# Shaping a minibinder against pyrroline-5-carboxylate reductase

A lone cysteine sits near the end of a helix in the target, pyrroline-5-carboxylate reductase from a Rhodospirillaceae bacterium, on a surface that mixes nonpolar side chains with polar and charged ones. The binder has 63 residues and lays two helices against this surface. All structures, and the direction of every change in binding, are computed predictions that no measurement has checked.

Target sequence, possibly one domain of the protein: MSKNLNTRAQQATEEIFNILGVRPSGPQGDKVAQAIEQVIAQALKKGVERSTEAAMEVCAADRGMADRVSEEIRSANKALVANLSAMS

Starting binder, the first working design: MSELEKRIEKLEIAISDAEFNLEMFEETGFGDPDEYEKKKRAQIKFIKFLKRFLKKYKEELAQ

Structure prediction before any mutation:
């Protein structure tokens, strides 16, 4: 079963608080998890931007192919981020 | 660092980013199985595309 990004952020939050020796309150723990989720989502978006830029820079002879593949990767990332933002 | 070495480093970072994105995509899943497979294959092809250039540039550097 796939885990969503919010679930990973909540697990990371719990690990951090265990290391610090504190128990998160419900609202504070939720805010920390949301911040971690946002950081992960931004890292995913930046990763797509960085990798598609690299593709465009190194493939001058087949720029049309690089564009088409990069657009499919952007579409997949958009779907991923939307799915991760929809809590279940 | 030479221009070729800079391209190699940029590609290694880009491949690492793309592989992380694919891993997250596979773990999250997707409602429509046909769209899931299409988007998963696109990411795999993209990584192979980048790795092809990485291999080419590493071979050039070794000369």
């Amino acid at each position: 079963m796939s885990k969503n990004l919010n679930t990973r952020a909540q697990q990371a939050t719990e690990e951090i608080f265990n290391i610090l020796g504190v128990r998160p309150s419900g609202p504070q723990g939720d805010k920390v998890a949301q911040a971690i989720e946002q950081v992960i989502a931004q890292a995913l978006k930046k990763g797509v931007e960085r990798s598609t830029e690299a593709a465009m820079e190194v493939c001058a002879a087949d720029r049309g192919m690089a564009d088409r593949v990069s657009e499919e990767i952007r579409s997949a990332n958009k779907a991923l981020v939307a799915n991760l933002s929809a809590m279940s | 660092m030479s221009e070729l070495e800079k391209r190699i480093e940029k590609l290694e970072i880009a491949i690492s980013d793309a592989e992380f994105n694919l891993e997250m995509f596979e773990e999250t899943g997707f409602g429509d199985p046909d769209e899931y497979e299409k988007k998963k294959r696109a990411q795999i092809k993209f990584i192979k595309f980048l790795k092809r250039f990485l291999k080419k540039y590493k071979e050039e550097l070794a000369q």

1. Problem: What follows from E27->W + F49->R + Y57->K, spanning both binder helices? Solution: The mutant is a poorer predicted binder and is dropped. Binder E27 originally forms a salt bridge with target R8, while F49 covers target A55 and C59, and Y57 hydrogen-bonds to the backbone of target V58. The new pose is uncertain, but losing the bridge or bringing charges onto a nonpolar patch could be costly.

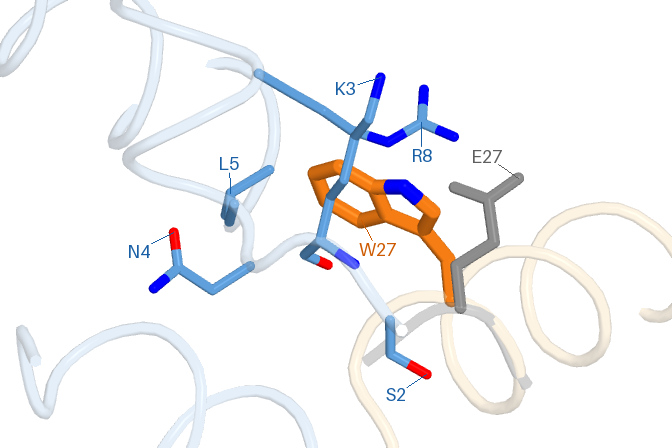
E27->W is overlaid on the earlier pose, with the old side chain gray, the new one orange, and target residues including L5 and R8 blue. Only one of the repeated predictions is pictured each time, with dashes for its possible hydrogen bonds; a bond that most other predictions lack is treated as absent in the text.

2. Problem: Does F20->V, in the first helix, matter? Solution: It scores about level with the working design, which stays. Binder F20 rests against target L44, and valine cannot be placed reliably, so contacts do not explain the tie.

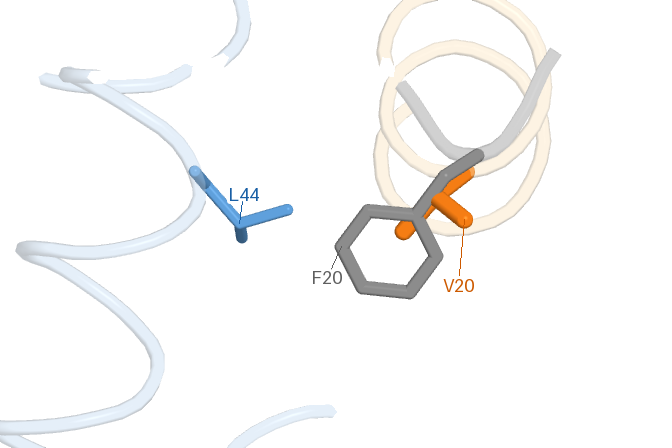
F20->V appears beside target L44.

3. Problem: What about F20->W + R52->Q, one in each helix? Solution: The predicted effect is neutral, and neither is kept. Binder R52 has no steady partner to lose, and whether tryptophan still reaches target L44 is unresolved. Position 20 seems to tolerate nonpolar side chains of different sizes.

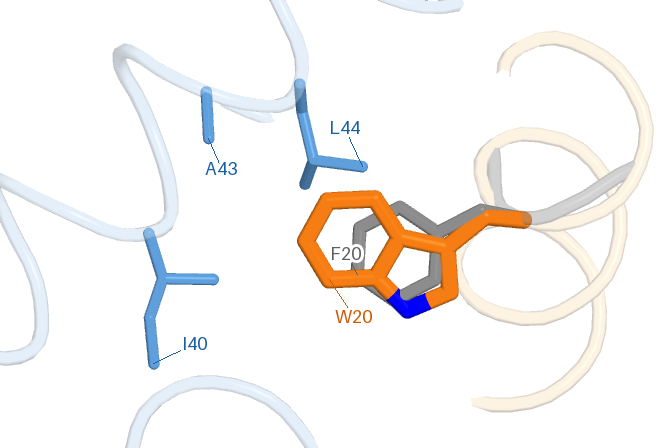
F20->W is shown with target I40, A43 and L44.

4. Problem: How does N21->Q, in the first helix, fare? Solution: It scores below the working design and is set aside. Binder N21 touches target L44 and hydrogen-bonds to its backbone. Glutamine carries the same amide one carbon farther out, which might disrupt that bond here, though no dependable pose shows this.

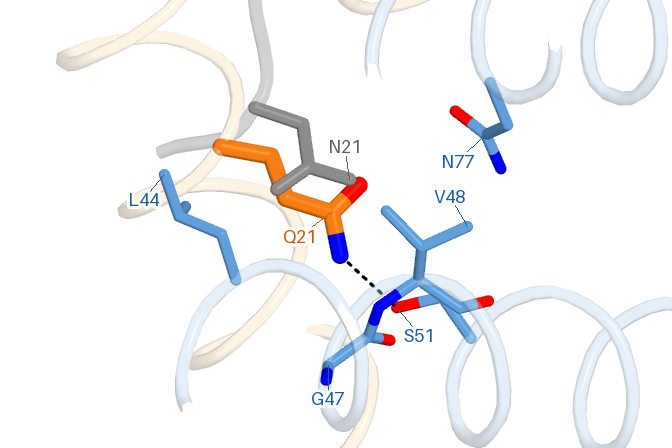
N21->Q is drawn among target L44, G47, V48, S51 and N77.

5. Problem: What happens with N21->Q + M24->V + T28->S, all in the first helix? Solution: This mutant is inferior by the score and is discarded. Binder M24 reaches target L5, R8 and L44, and T28 meets target L80 and N83. Shorter side chains may give up that packing, but the geometry is unclear and N21->Q could account for the decline.

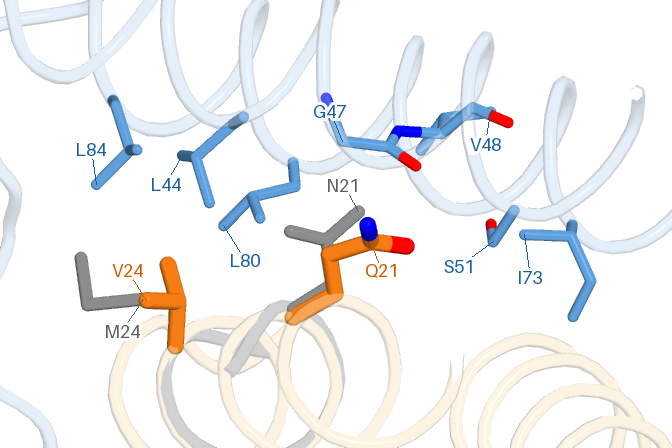
N21->Q + M24->V is overlaid on the earlier pose near target L44, V48 and L80.

6. Problem: Along the same helix, what does A14->V + F20->Y + T28->A do? Solution: The predicted effect is negative, so the starting sequence remains. Binder A14 sits against target S51, where valine may be crowded, and alanine at 28 offers less surface to target L80. Without a trustworthy pose, both explanations are tentative.

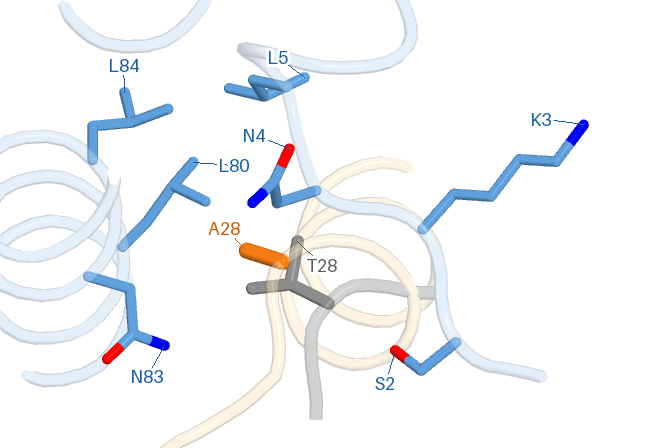
T28->A appears with target L5, L80, N83 and L84.

7. Problem: How does T28->Y + F53->Y, a tyrosine in each helix, compare? Solution: It is a better predicted binder and becomes the working design. Binder Y28 trades threonine's packing for contact with target K3, N4 and L84, a hydrogen bond to R8 and a backbone bond to N83. Binder Y53 leaves target V58, stays on C59 and hydrogen-bonds to D62. Rings tipped with hydroxyls plausibly suit these mixed surfaces, though neither change can be credited alone.

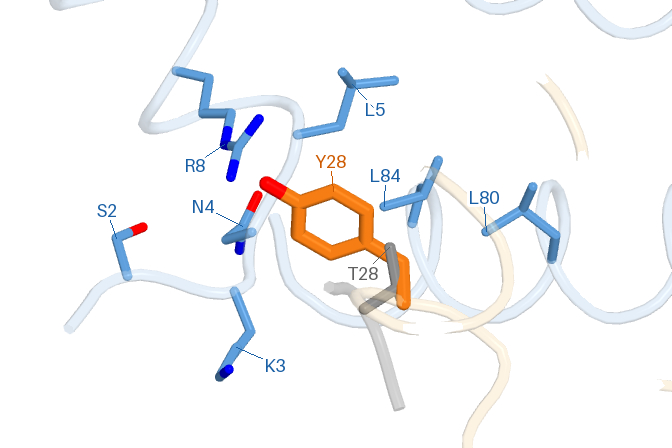
T28->Y is shown among target K3, N4, R8 and L84.

8. Problem: What comes of M24->Q + Y28->T + R52->K, across both helices? Solution: The mutant scores about the same and is not adopted. Binder T28 loses the tyrosine's bond to target R8 but touches L80 and L84. Binder Q24 gains a bond to target R8, perhaps compensating, and K52 preserves the salt bridge that R52 now makes with target D62.

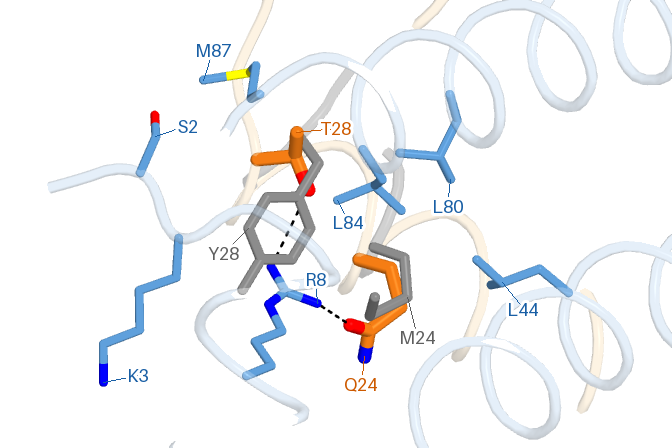
Y28->T + M24->Q is drawn with target R8, L44, L80 and L84.

9. Problem: Where does N21->Q + G31->S, the latter in the binder's loop, land? Solution: It scores below the working design, which is retained. Binder residue 21 shifts from target L44 to V48, and binder F30 exchanges target N83 and M87 for L80. Position 31 has no lasting contact either way, so any effect there is probably indirect.

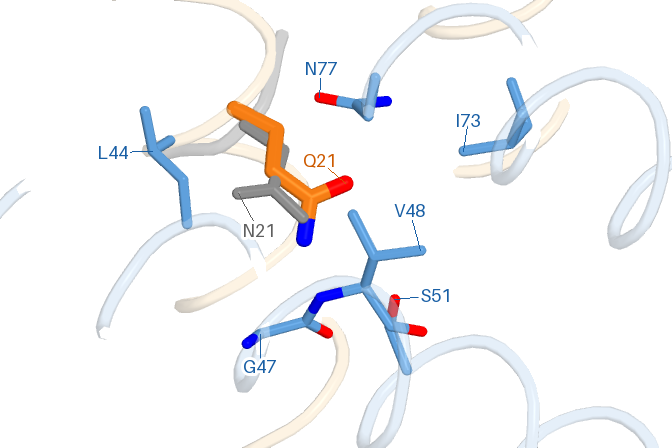
N21->Q appears near target L44, V48 and S51.

10. Problem: What results from L11->A + N21->Q + K45->F, involving both helices? Solution: The mutant is far superior by the score, and all three changes carry forward. Binder A11 still touches target V58, while F45 extends lysine's contact with target M65 to V69, a nonpolar pair that should suit a ring. Binder Q21 keeps target L44, adds V48, and hydrogen-bonds to S51 and the G47 backbone. Since earlier mutants with N21->Q score poorly, its value seems to depend on its companions, and no single change is isolated.

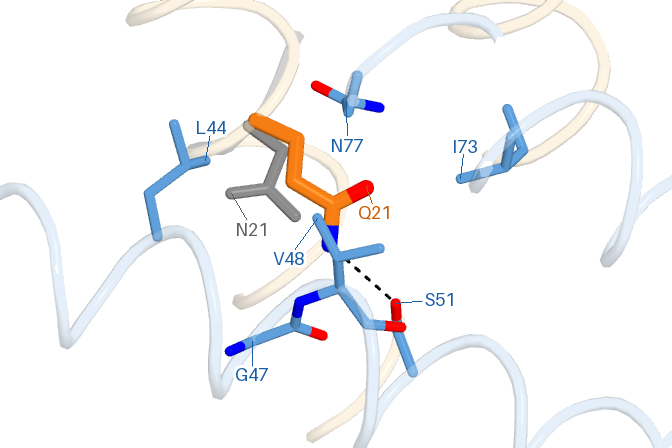
N21->Q is shown with target L44, G47, V48 and S51.

11. Problem: Does Y53->H, in the second helix, alter the prediction? Solution: The score hardly moves, and tyrosine stays. Histidine loses target V58 and A61 but retains C59 and D62, suggesting that a smaller polar ring can serve here.

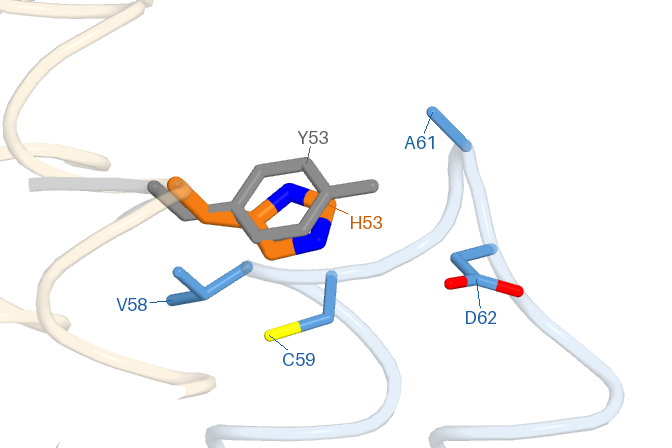
Y53->H is drawn beside target V58, C59, A61 and D62.

12. Problem: What is the effect of F30->P in the loop? Solution: The predicted effect is positive, and proline joins the working design. Binder F30 only grazes target N83, whereas P30 settles against target A79. Binder Q21 also moves, leaving target G47 and V48 to hydrogen-bond with N77 and the I73 backbone. Proline restricts the backbone, so it may steady the loop and adjust how the helices sit.

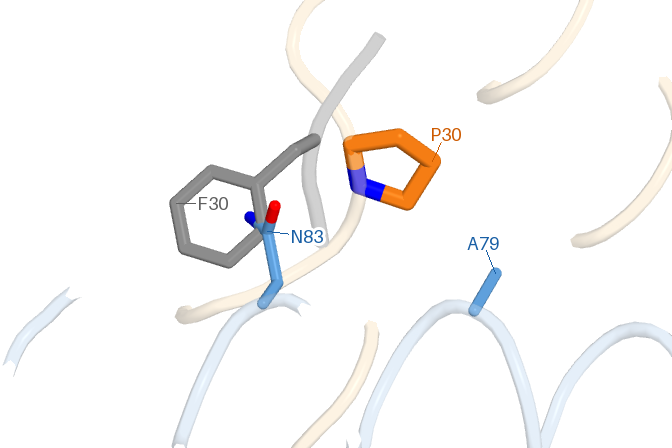
F30->P appears with target A79 and N83, the old binder overlaid on the new pose.

13. Problem: How does F20->D + F49->Q + R52->W, on both helices, perform? Solution: It is a much poorer predicted binder and is rejected. Binder F20 lies against target N6 and L44, F49 spans target C59, D62, M65 and A66, and R52 lacks a stable contact. No reliable pose emerges, but replacing two packing rings with polar groups is a likely cost.

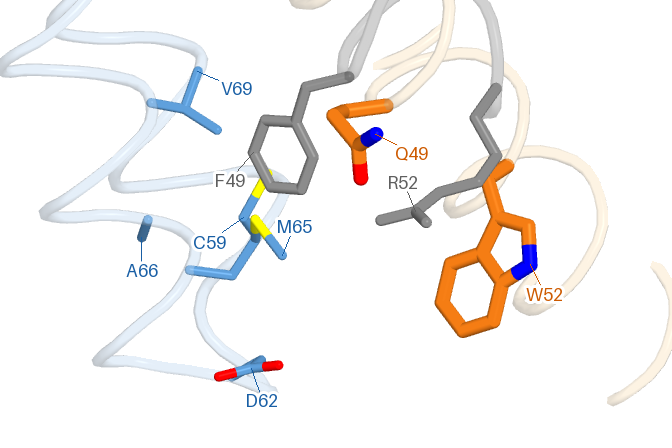
F49->Q + R52->W is shown near target C59, D62, M65 and A66.

14. Problem: And F20->Y + Y28->L + F46->V, the last in the middle of the second helix? Solution: This scores far below the working design and goes no further. Binder F46 nestles among target S51, T52, A55, V69 and I73, and Y28 now covers target L84 and M87. Valine may leave a gap, although the uncertain pose and accompanying changes prevent assigning blame.

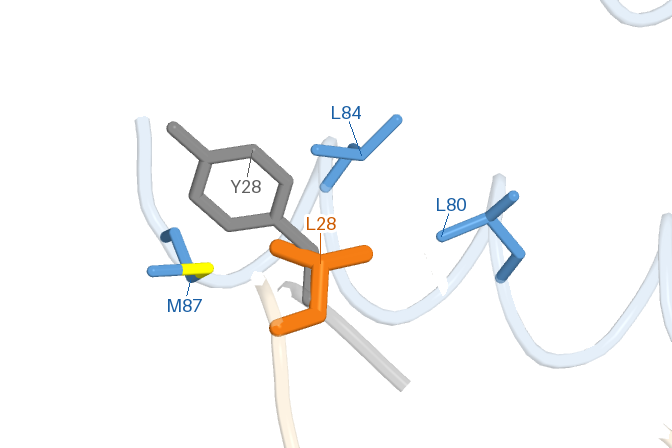
Y28->L is overlaid on the earlier pose beside target L80, L84 and M87.

15. Problem: What does Y28->T + Y53->M, one per helix, bring? Solution: The predicted effect is strongly negative, so both tyrosines remain. Methionine lacks the ring and hydroxyl that binder Y53 presents around target C59 and D62, and threonine may fall short of target M87. Mutant 8 tolerates T28, which casts suspicion on M53, but the background differs and this pose is unresolved.

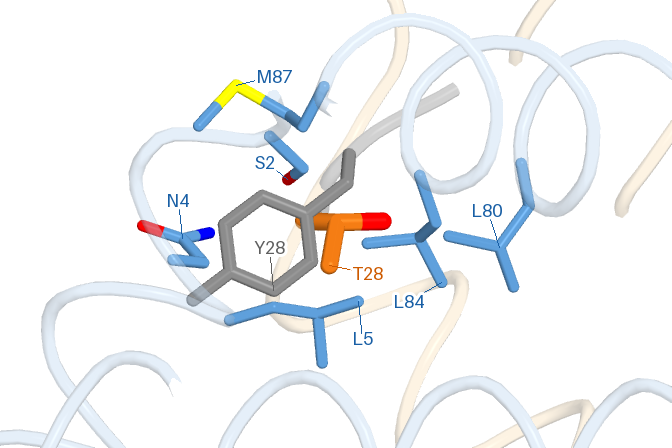
Y28->T is drawn with target L80, L84 and M87.

16. Problem: In the first helix, how does I13->Q + Q21->W turn out? Solution: It is greatly inferior by the score and is left behind. Binder I13 leans on target R50, and Q21 bonds to target I73 and N77. The mutant cannot be positioned with confidence, but tryptophan may be too bulky and cannot reproduce an amide's bonding.

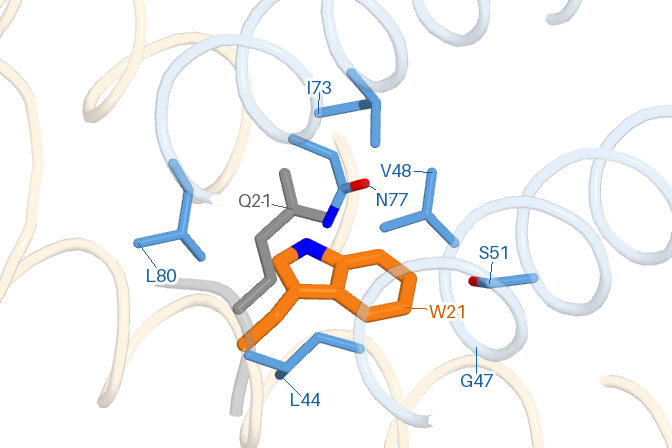
Q21->W appears among target L44, V48, I73 and N77.

17. Problem: What does Q21->I do alone? Solution: It gives a far poorer predicted binder, so glutamine stays. The isoleucine side chain cannot hydrogen-bond to target N77 or the I73 backbone. Losing those bonds is a reasonable explanation, though no firm pose confirms it.

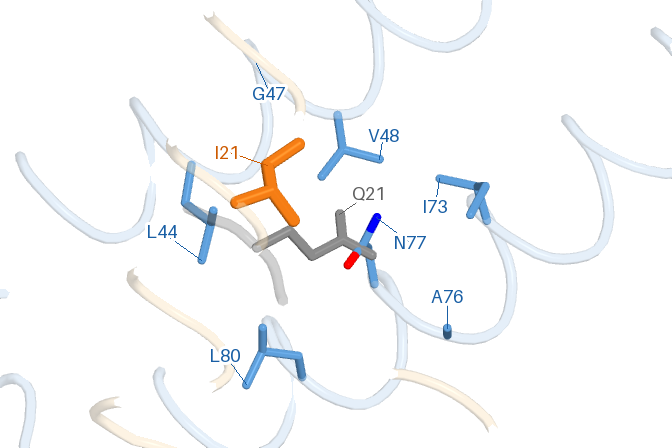
Q21->I is shown with target L44, I73, A76 and N77.

The best design is mutant 12, a far better predicted binder than the start, with a confidently modelled interface. It carries L11->A + N21->Q + T28->Y + F30->P + K45->F + F53->Y.

Final sequence: MSELEKRIEKAEIAISDAEFQLEMFEEYGPGDPDEYEKKKRAQIFFIKFLKRYLKKYKEELAQ

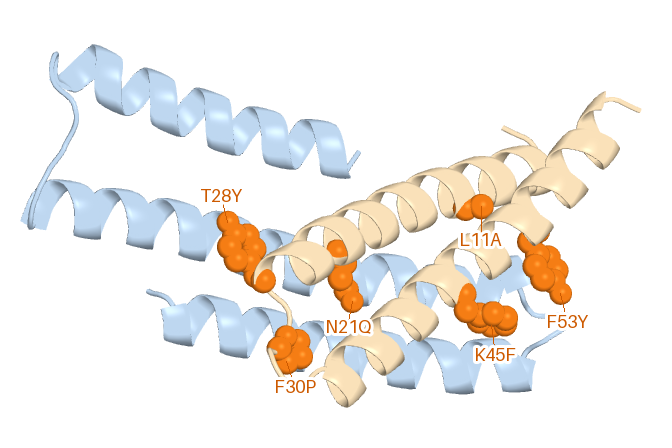
The final complex shows the target in pale blue and the binder in pale orange, with side chains that differ from the start as orange spheres.

The predictions favor an aromatic face on the binder's second helix: F45 on target M65 and V69, F46 between target A55 and I73, F49 by target C59, and Y57 on target V58. Position 53 suits a polar ring near target D62, either tyrosine or histidine.

On the first helix, they favor a nonpolar residue at 20 against target L44, tyrosine at 28 over target L84 and M87, and, in this final setting, glutamine at 21 reaching target N77. Proline is preferred at loop position 30. Binder K10 and D17 form salt bridges with target E57 and R50, though neither is tested. The predictions argue against a hydrophobic residue at 21 and, less specifically because those changes come in groups, against trading the second helix's rings for small, flexible or charged side chains.